Mutations in a nanobody designed against a NosL family protein

The starting design is a 118-residue nanobody (VHH) set against a NosL family protein from a Syntrophobacteraceae bacterium. All structures and binding outcomes described here are computed, not measured.

Target sequence, possibly one domain of the protein: MRPAETRERKEGMTRALLCTGLTIWLLLQSLTSSAQMQDDIKRQPTCLYCGMDRKNFAHSRMLVHHKDGKLVGVCSIFCAAKEYIRNLDDVPSSIRVADYNSKKLINAITSYWVMGGSKSGVMTNRAKWAFEKKKDAIDFIHAYGGEIMDFNSVMKASYEDVYDDMRVLKQLRLEHSRVLHDDSSRDSRKIARTKRLHFP

Starting design: QVQLVEYGGGSVQAGGYLRLSCVASGSSIILYNMGWYRQAPGKERELVASITVTRNTFYADSVKGRFTISRDNAKNTVYLQMNSLKPEDTAVYYCAAFSYSGGATSYWGQGTQVTVSS

Co-folded model of the target and the binder:
């Protein structure tokens, strides 16, 4: 007589099938998430504002969604702040940022941000990193320093960084203009003058 | 257009140092973000360090504390000081220039070999 053994074996097979199904489902979720992360880099391989490779900045990259369906890829929140300034009349419909660890695009507004610490910032000395999970932000701070902030606070800090850069940039452009009588050879000043009619 | 030429590569023992130079011509680098990249055999090219028009710097984790990027706009030159070199730093090193004003335009040097022996 082995009814208990037979029933236990059937329950074991049923639990194994459920665990196998959950495992396959989790693997499919991982594959889908990985494909989504790579798609934005393939569409916009370089940052709109600094020209640097978004693959190399996959851990800080952002994607700004506008209401008209336009997508703008940037390397970091510093360049996202430039996009906001350029488009004061168009409030983005959503903003996504890479989770620092997984590089998966997450909601920038609800993320846990860390400002500062020993990891090199992107475009700015005041580094700013996003995490989907608060624990990951805390673990980062324990390892590398920095301070947790919300999106509004890191965005304010990013505008301040852009402002500071614009002050320095003004001085550099004035120095570049003082050598203007050598401009017959290259047209970088013409390009910069044309691009100045856009935002920074 | 800007043309970039890298200098200063070579062979050194582990723990040694090298200083790479990237000399630009054709245009001033004053309005360009600059970067050093490297590519080891069989690997993808990776960013090592970058410096913006306003001298903000970035370093890959693998080189932070050992490498220093700097720019001399008067000499139209970007430098990479590489200290405490390790065998894993062995690669071809490339200089790159990116327009600060936006757009997708980048310019690349032809590279210089760095070899670090154990």
């Amino acid at each position: 007589m082995r009814p208990a053994e037979t029933r236990e074996r059937k329950e074991g097979m049923t639990r194994a099938l459920l665990c196998t199904g959950l495992t396959i489902w989790l693997l499919l979720q991982s594959l889908t998430s990985s494909a989504q992360m790579q798609d934005d880099i393939k569409r916009q391989p370089t940052c709109l504002y600094c020209g640097m490779d978004r693959k190399n900045f996959a851990h800080s990259r952002m994607l700004v969604h506008h209401k008209d369906g336009k997508l703008v890829g940037v390397c970091s929140i510093f360049c996202a702040a430039k996009e906001y300034i350029r488009n004061l009349d168009d409030v983005p419909s959503s903003i996504r940022v890479a989770d620092y660890n997984s590089k998966k695009l997450i909601n920038a507004i609800t993320s846990y941000w860390v400002m500062g610490g020993s990891k090199s910032g992107v475009m700015t000395n005041r580094a700013k990193w996003a995490f989907e999970k608060k624990k990951d932000a805390i673990d980062f701070i324990h390892a590398y320093g920095g301070e947790i902030m919300d999106f509004n606070s890191v965005m304010k800090a990013s505008y301040e960084d852009v402002y500071d850069d614009m002050r320095v940039l003004k001085q550099l452009r004035l120095e570049h203009s003082r050598v203007l009588h050598d401009d017959s050879s290259r047209d970088s000043r013409k390009i910069a003058r044309t691009k100045r009619l856009h935002f920074p | 257009q800007v043309q970039l030429v890298e200098y200063g590569g070579g062979s050194v023992q582990a723990g040694g140092y090298l200083r790479l130079s990237c000399v630009a011509s054709g245009s001033s680098i004053i309005l360009y973000n600059m970067g050093w990249y490297r590519q080891a055999p069989g690997k993808e090219r990776e960013l090592v360090a970058s410096i913006t028009v306003t001298r903000n710097t970035f370093y890959a984790d693998s080189v932070k504390g050992r490498f220093t990027i700097s720019r001399d706009n008067a000499k139209n030159t970007v430098y990479l000081q590489m200290n405490s070199l390790k065998p894993e730093d062995t690669a071809v090193y490339y200089c790159a220039a990116f327009s600060y004003s936006g757009g997708a335009t980048s310019y690349w040097g032809q590279g210089t070999q760095v070899t670090v022996s154990s």

Numbering is sequential along each chain, with no antibody scheme applied. Residues belong to the binder unless marked as the target's.

In CDR1, I30 and L31 rest on the target helix bearing L172, R173 and H176. CDR2 reaches from target D165 and V168, through T54, to the target's S120–T124 loop, while its F58 lies against target F57, S120 and V122. In CDR3, F98 covers target G51 and M52, and Y100 hydrogen-bonds to target K82. The framework adds packing from L47 and salt bridges from E44 and D61 to target K55 and K119, respectively.

Trial 1. Predicted binding strength for the F58Y variant is far higher than for the starting design. The CDR2 ring keeps its contacts with target F57, S120 and V122 and now reaches target H59, while L47 gains target M52. Tyrosine preserves the flat aromatic face and adds a polar tip, which plausibly suits this partly polar site, although no new hydrogen bond appears. The variant becomes the running best.

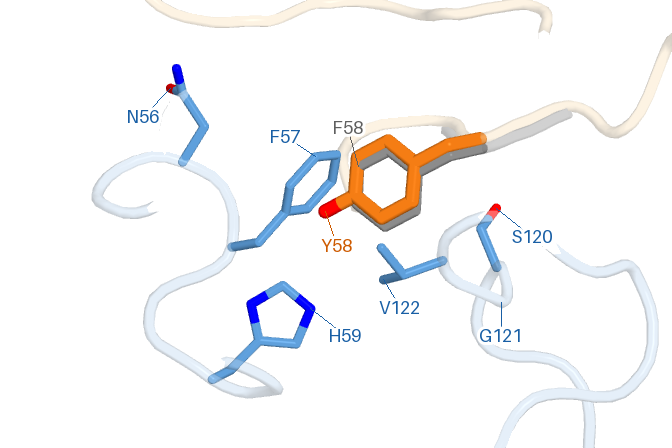
F58Y beside target F57, H59, S120 and V122, with the old side chain gray, the new one orange and the target's residues blue. Each close-up shows one of several predicted models, with close polar atoms joined by dashes; the text counts only contacts that most of the models share.

Trial 2. Introducing N33S+G103F is predicted to lower binding sharply. In CDR1, the shorter serine loses the hydrogen bond from N33 to the target C50 backbone. In CDR3, phenylalanine adds bulk but only grazes target L48. Contacts also fall away at L47, Y59 and D61, suggesting a wider shift that either mutation could cause. Neither is kept.

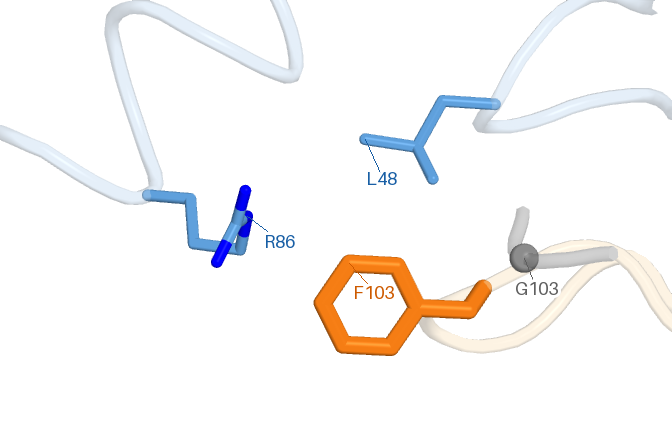
G103F with target L48 and R86, the old binder laid onto the new pose.

Trial 3. If T52Y+F98V goes ahead, the running best is expected to remain the better binder. Y52 adds packing on target M52 and a hydrogen bond to the target M123 backbone. The small V98, however, trades target M52 for G51, and L47 and S50 also lose that methionine. Poorer coverage of its hydrophobic side chain may outweigh the new contacts. The pair is dropped.

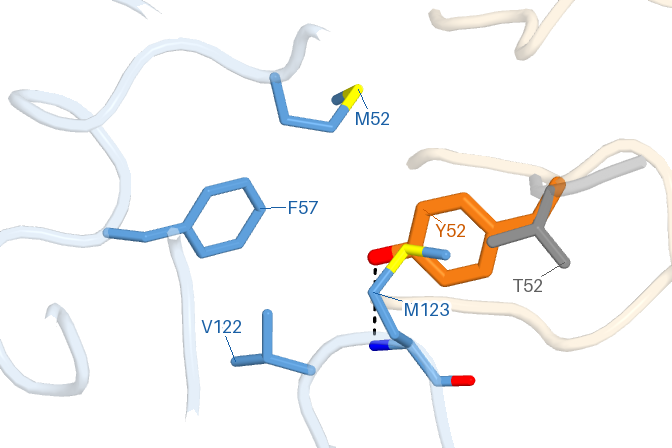
T52Y among target M52, F57, V122 and M123.

Trial 4. Variant V53I+Y58T gives a large loss in predicted affinity. I53, in CDR2, turns a glancing contact with target L169 into packing. T58 retains target F57 and hydrogen-bonds to the target G121 backbone, but no longer spans target H59, S120 and V122. Removal of the ring is the likelier cause, and the running best stands.

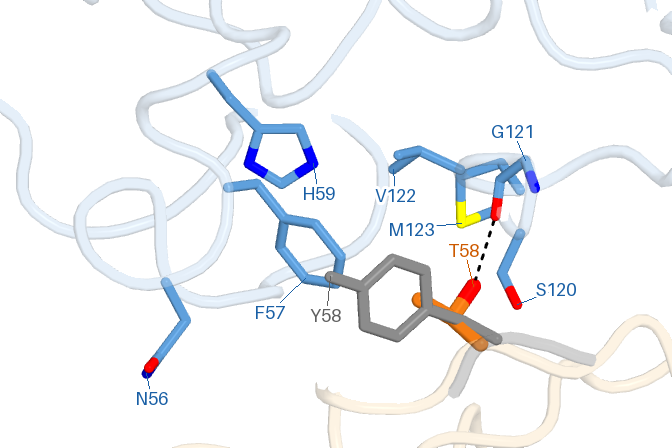
Y58T with target F57, H59, S120, G121 and V122.

Trial 5. With Y100N+G102P, modelled binding improves. N100 gives up the tyrosine's hydrogen bonds to target K82 and D165 and its packing on target L169, leaving only light contact. P102 packs against target Y49 and R86, and backbone hydrogen bonds form from S101 to target Y49 and from G103 to target L48. A smaller side chain and a rigid proline may together let CDR3 settle along this target loop. Both mutations are carried forward.

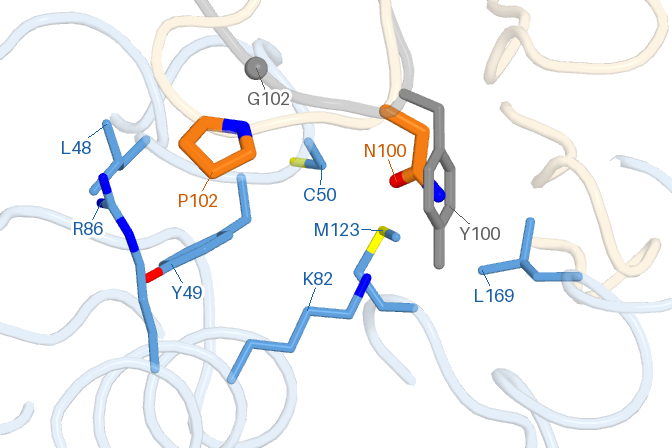
Y100N+G102P near target L48, Y49, K82, R86 and L169.

Trial 6. Predicted binding strength for the P102R variant is about level with the running best. Arginine retains target Y49 and R86, adding packing on target L48, a hydrogen bond to target Y49 and a salt bridge to target E83. Its positive charge also sits near target R86, and this repulsion or the lost rigidity may offset the additions. Proline stays.

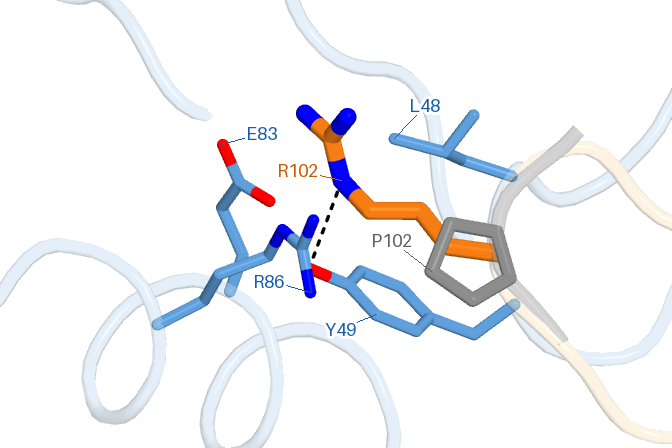
P102R with target L48, Y49, E83 and R86.

Trial 7. Introducing Y58W+N100D is expected to lower binding greatly. The larger W58 lies on target N56 and F57 but leaves target S120 and V122, and Y59 loses its backbone hydrogen bond to target S120. D100 gains a salt bridge to target K82, which apparently cannot make up for the loosened hold on that loop. Both mutations are discarded.

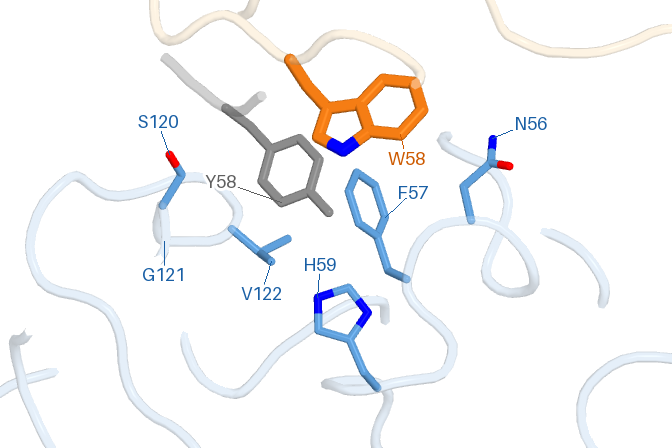
Y58W beside target N56, F57, S120 and V122.

Trial 8. If N56H+S101R goes ahead, the running best is predicted to be outperformed. In CDR2, H56 gives up the asparagine's hydrogen bond to the target M123 backbone but keeps the one to target N125, adds one to target D165 and packs along target M123–N125. A ring that both packs and hydrogen-bonds seems suited to linking this loop and helix. R101 keeps the backbone bond to target Y49, though its charge approaches target R173. The contacts point toward histidine, but the mutations are untested separately, and both enter the running best.

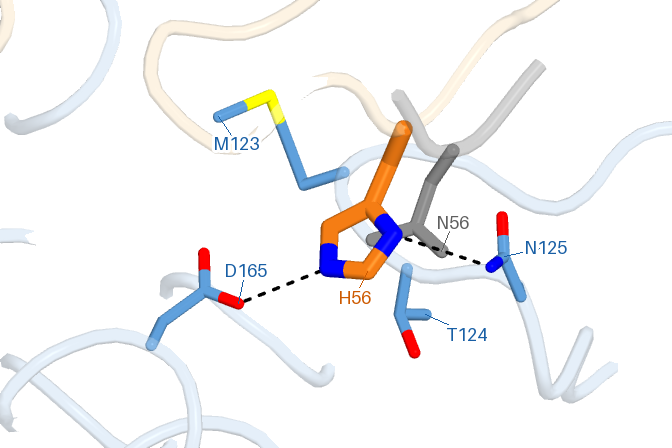
N56H with target M123, T124, N125 and D165.

Trial 9. Variant F98W+G103L shows a steep loss in computed affinity. W98 still covers target G51 and M52 and adds a hydrogen bond to the target C50 backbone. L103 loses the glycine's backbone bond to target L48. L47 and S50 also part from target M52, and Y58 from target V122, so the extra bulk at either position may displace the binder. The running best is unchanged.

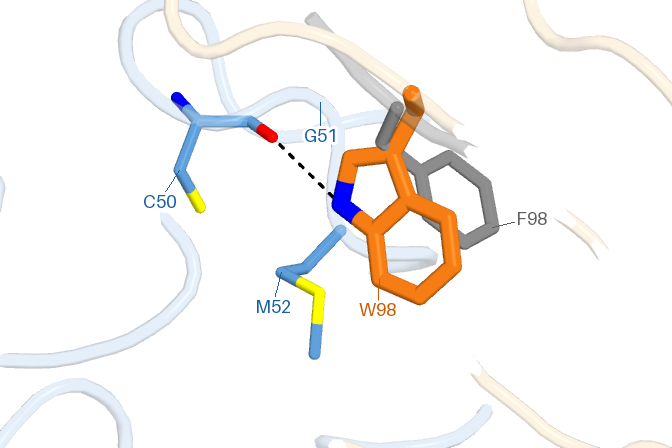
F98W against target C50, G51 and M52.

Trial 10. For Y58T+G103M, predicted binding worsens markedly. M103 preserves the backbone bond to target L48 and packs on it. T58 exchanges all of the ring's packing for a hydrogen bond to the target G121 backbone, while H56 turns from target D165 to the backbone of the same loop. The resemblance to trial 4 implicates Y58T without clearing G103M, and neither is retained.

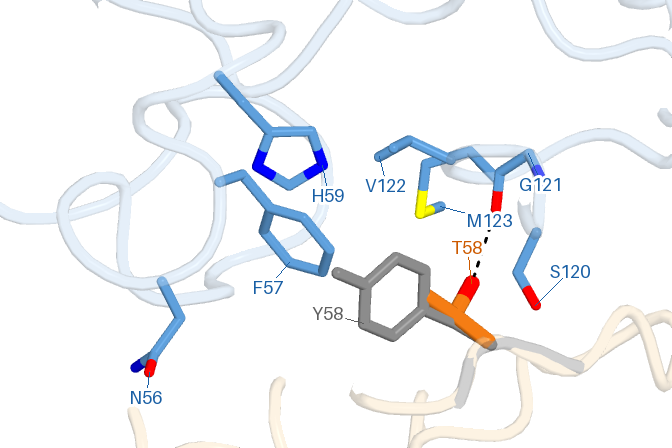
Y58T near target F57, H59, S120, G121 and V122.

Trial 11. Binding strength for the Y58S+R101K variant is modelled as far lower than for the running best. S58 makes only faint contact with target F57 and G121, and serine is probably too small to fill the space left by the ring. K101 keeps the positive charge but loses the backbone bond to target Y49. The pair is set aside.

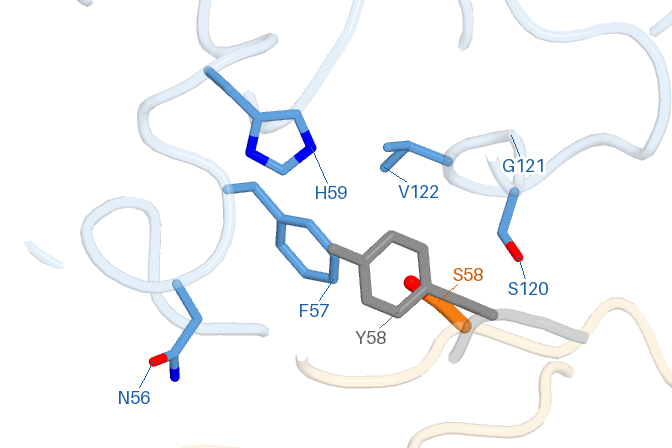
Y58S with target F57, H59, S120, G121 and V122.

Trial 12. Introducing S28T+R55T is predicted to leave binding essentially intact. Either residue at CDR1 position 28 merely brushes target H176, and neither at CDR2 position 55 makes a lasting contact. Y58 loses target H59 and R101 its backbone bond to target Y49, suggesting that these contacts are not decisive in themselves. The running best stays.

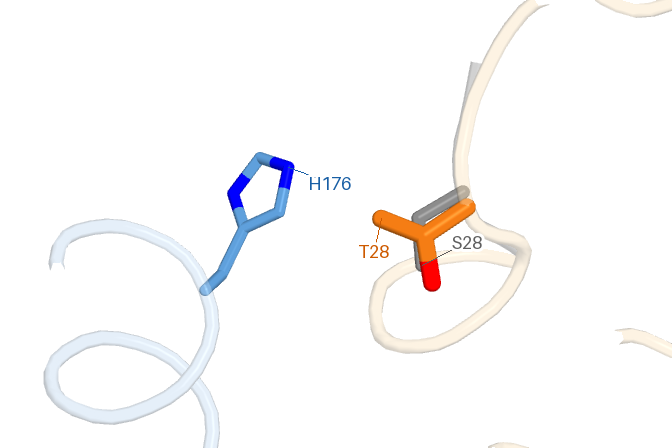
S28T next to target H176.

Trial 13. If T52K+Y58D goes ahead, the running best is expected to be by far the better binder. K52 keeps packing on target M123, bonds to its backbone and forms a salt bridge with target D165, while T54 and H56 lose their hydrogen bonds to that aspartate. D58 leaves target H59, S120 and V122 and places a charge against the hydrophobic target M52 and F57. Competition for the aspartate and poor solvation of D58 may both contribute. Neither mutation is adopted.

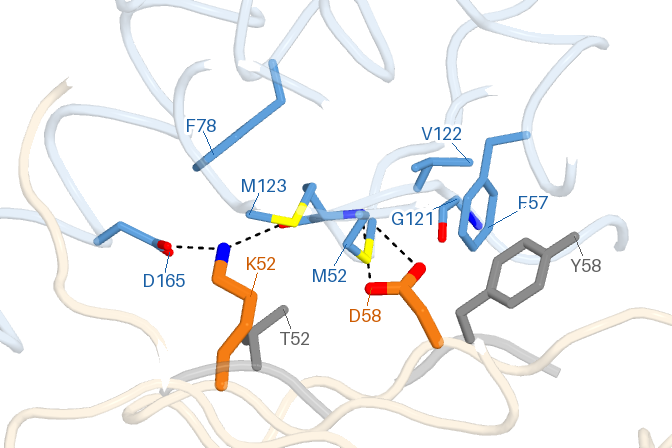
T52K+Y58D among target M52, F57, V122, M123 and D165.

Trial 14. Variant T54Y+R101L brings a large loss in predicted affinity. Y54 still packs on target D165 and V168, but its hydrogen bond moves from the aspartate's side chain to its backbone. L101 loses the backbone bond to target Y49, and P102 slips from target L48. These modest changes do not fully explain the size of the loss. T54 and R101 remain.

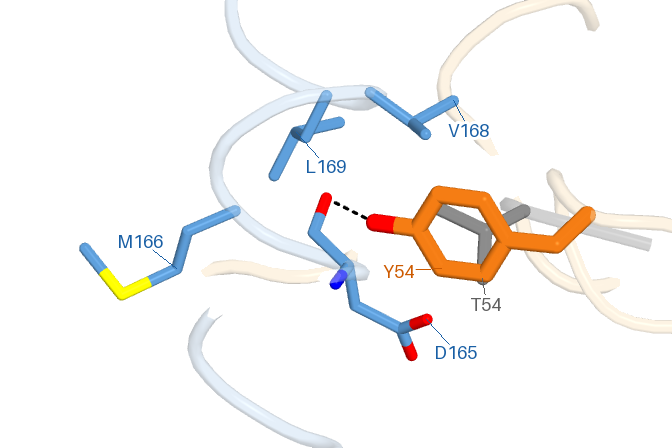
T54Y with target D165, M166, V168 and L169.

Trial 15. With Y58W+F98L, computed binding worsens. W58 holds target F57 and S120 but not H59 or V122, and Y59 again loses its bond to target S120. L98 keeps the phenylalanine's contacts with target G51 and M52. Together with trial 7, this suggests that tryptophan fits the site less well than tyrosine. The variant is not kept.

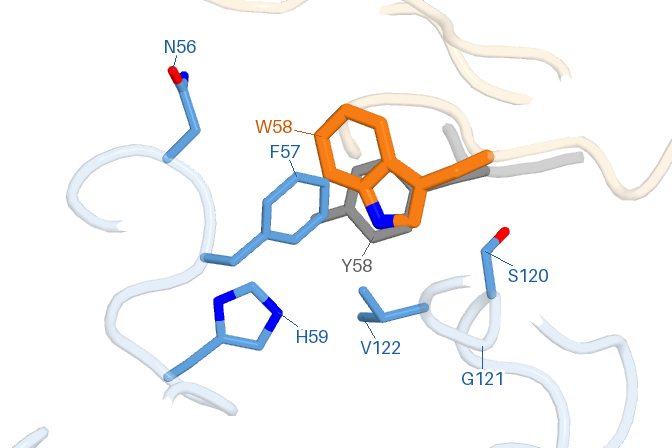
Y58W near target F57, H59, S120 and V122.

Trial 16. Predicted binding strength for the T54H+Y58L variant is well below that of the running best. H54 reproduces the threonine's contacts with target D165 and V168, though H56 loses its bond to the aspartate. L58 packs on target N56 and F57 and abandons target H59, S120 and V122, so hydrophobicity alone seems not to replace the ring. Both mutations are dropped.

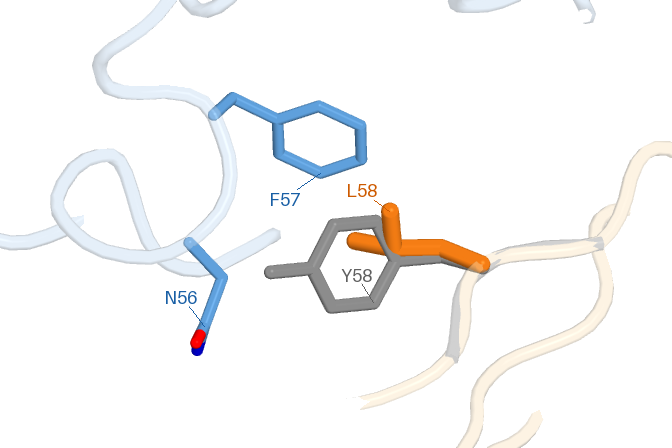
Y58L with target N56 and F57, the old binder laid onto the new pose.

Trial 17. Introducing R55T+N100R is expected to lower binding. Position 55 again has no stable contact. R100 packs on target L169 but brings positive charge close to target R173, and CDR1 loses its packing on target L172 and R173. Since R55T was tolerated in trial 12, the long, charged R100 is the more probable cause. The pair is not carried forward.

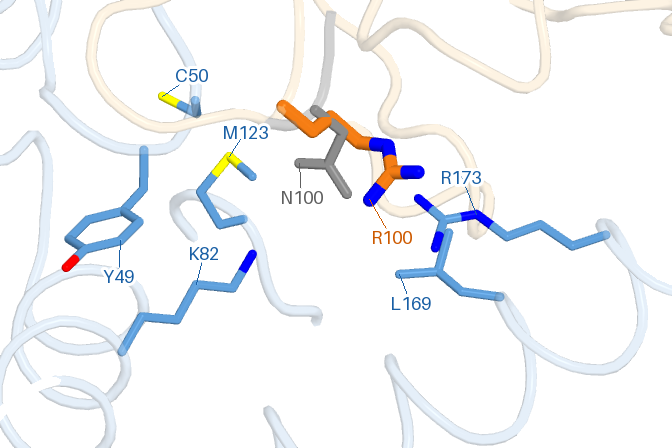
N100R among target Y49, K82, L169 and R173.

The best design overall comes from trial 8 and carries N56H+F58Y+Y100N+S101R+G102P. Its interface is confidently modelled, and it is predicted to bind far better than the starting design.

Final design: QVQLVEYGGGSVQAGGYLRLSCVASGSSIILYNMGWYRQAPGKERELVASITVTRHTYYADSVKGRFTISRDNAKNTVYLQMNSLKPEDTAVYYCAAFSNRPGATSYWGQGTQVTVSS

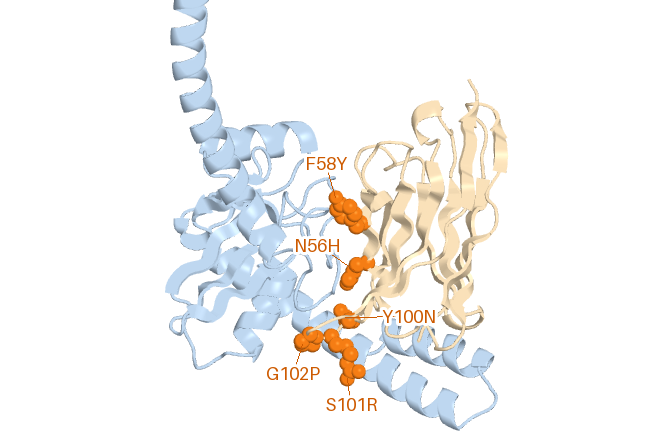
The whole final complex, with the target pale blue, the binder pale orange and the side chains that differ from the start as orange spheres.

The predictions favor, most clearly, tyrosine at position 58, lying across target F57, S120 and V122. It improves on phenylalanine as a single mutation, and every variant with a smaller, charged or larger residue there fares worse, although each carries a second mutation. Nearby, they favor compact T52 on target M123, hydrogen bonding from T54 and H56 to target D165, and coverage of target M52 by L47, S50 and F98. Hydrophobic I30 and L31 on the target helix and the salt bridges from E44 and D61 persist from the start, but are not tested directly.

In CDR3, the predictions favor a backbone running along target L48 and Y49, with a small neutral residue at 100, arginine at 101, proline or arginine at 102 and glycine at 103. Positions 28 and 55 appear tolerant. The changes to avoid, judging from paired mutations, are loss of Y58, bulk at 52, 54 or 103, replacement of F98 and charge at 100. New salt bridges and hydrogen bonds do not rescue predicted binding when the packing on the target's loops is disturbed.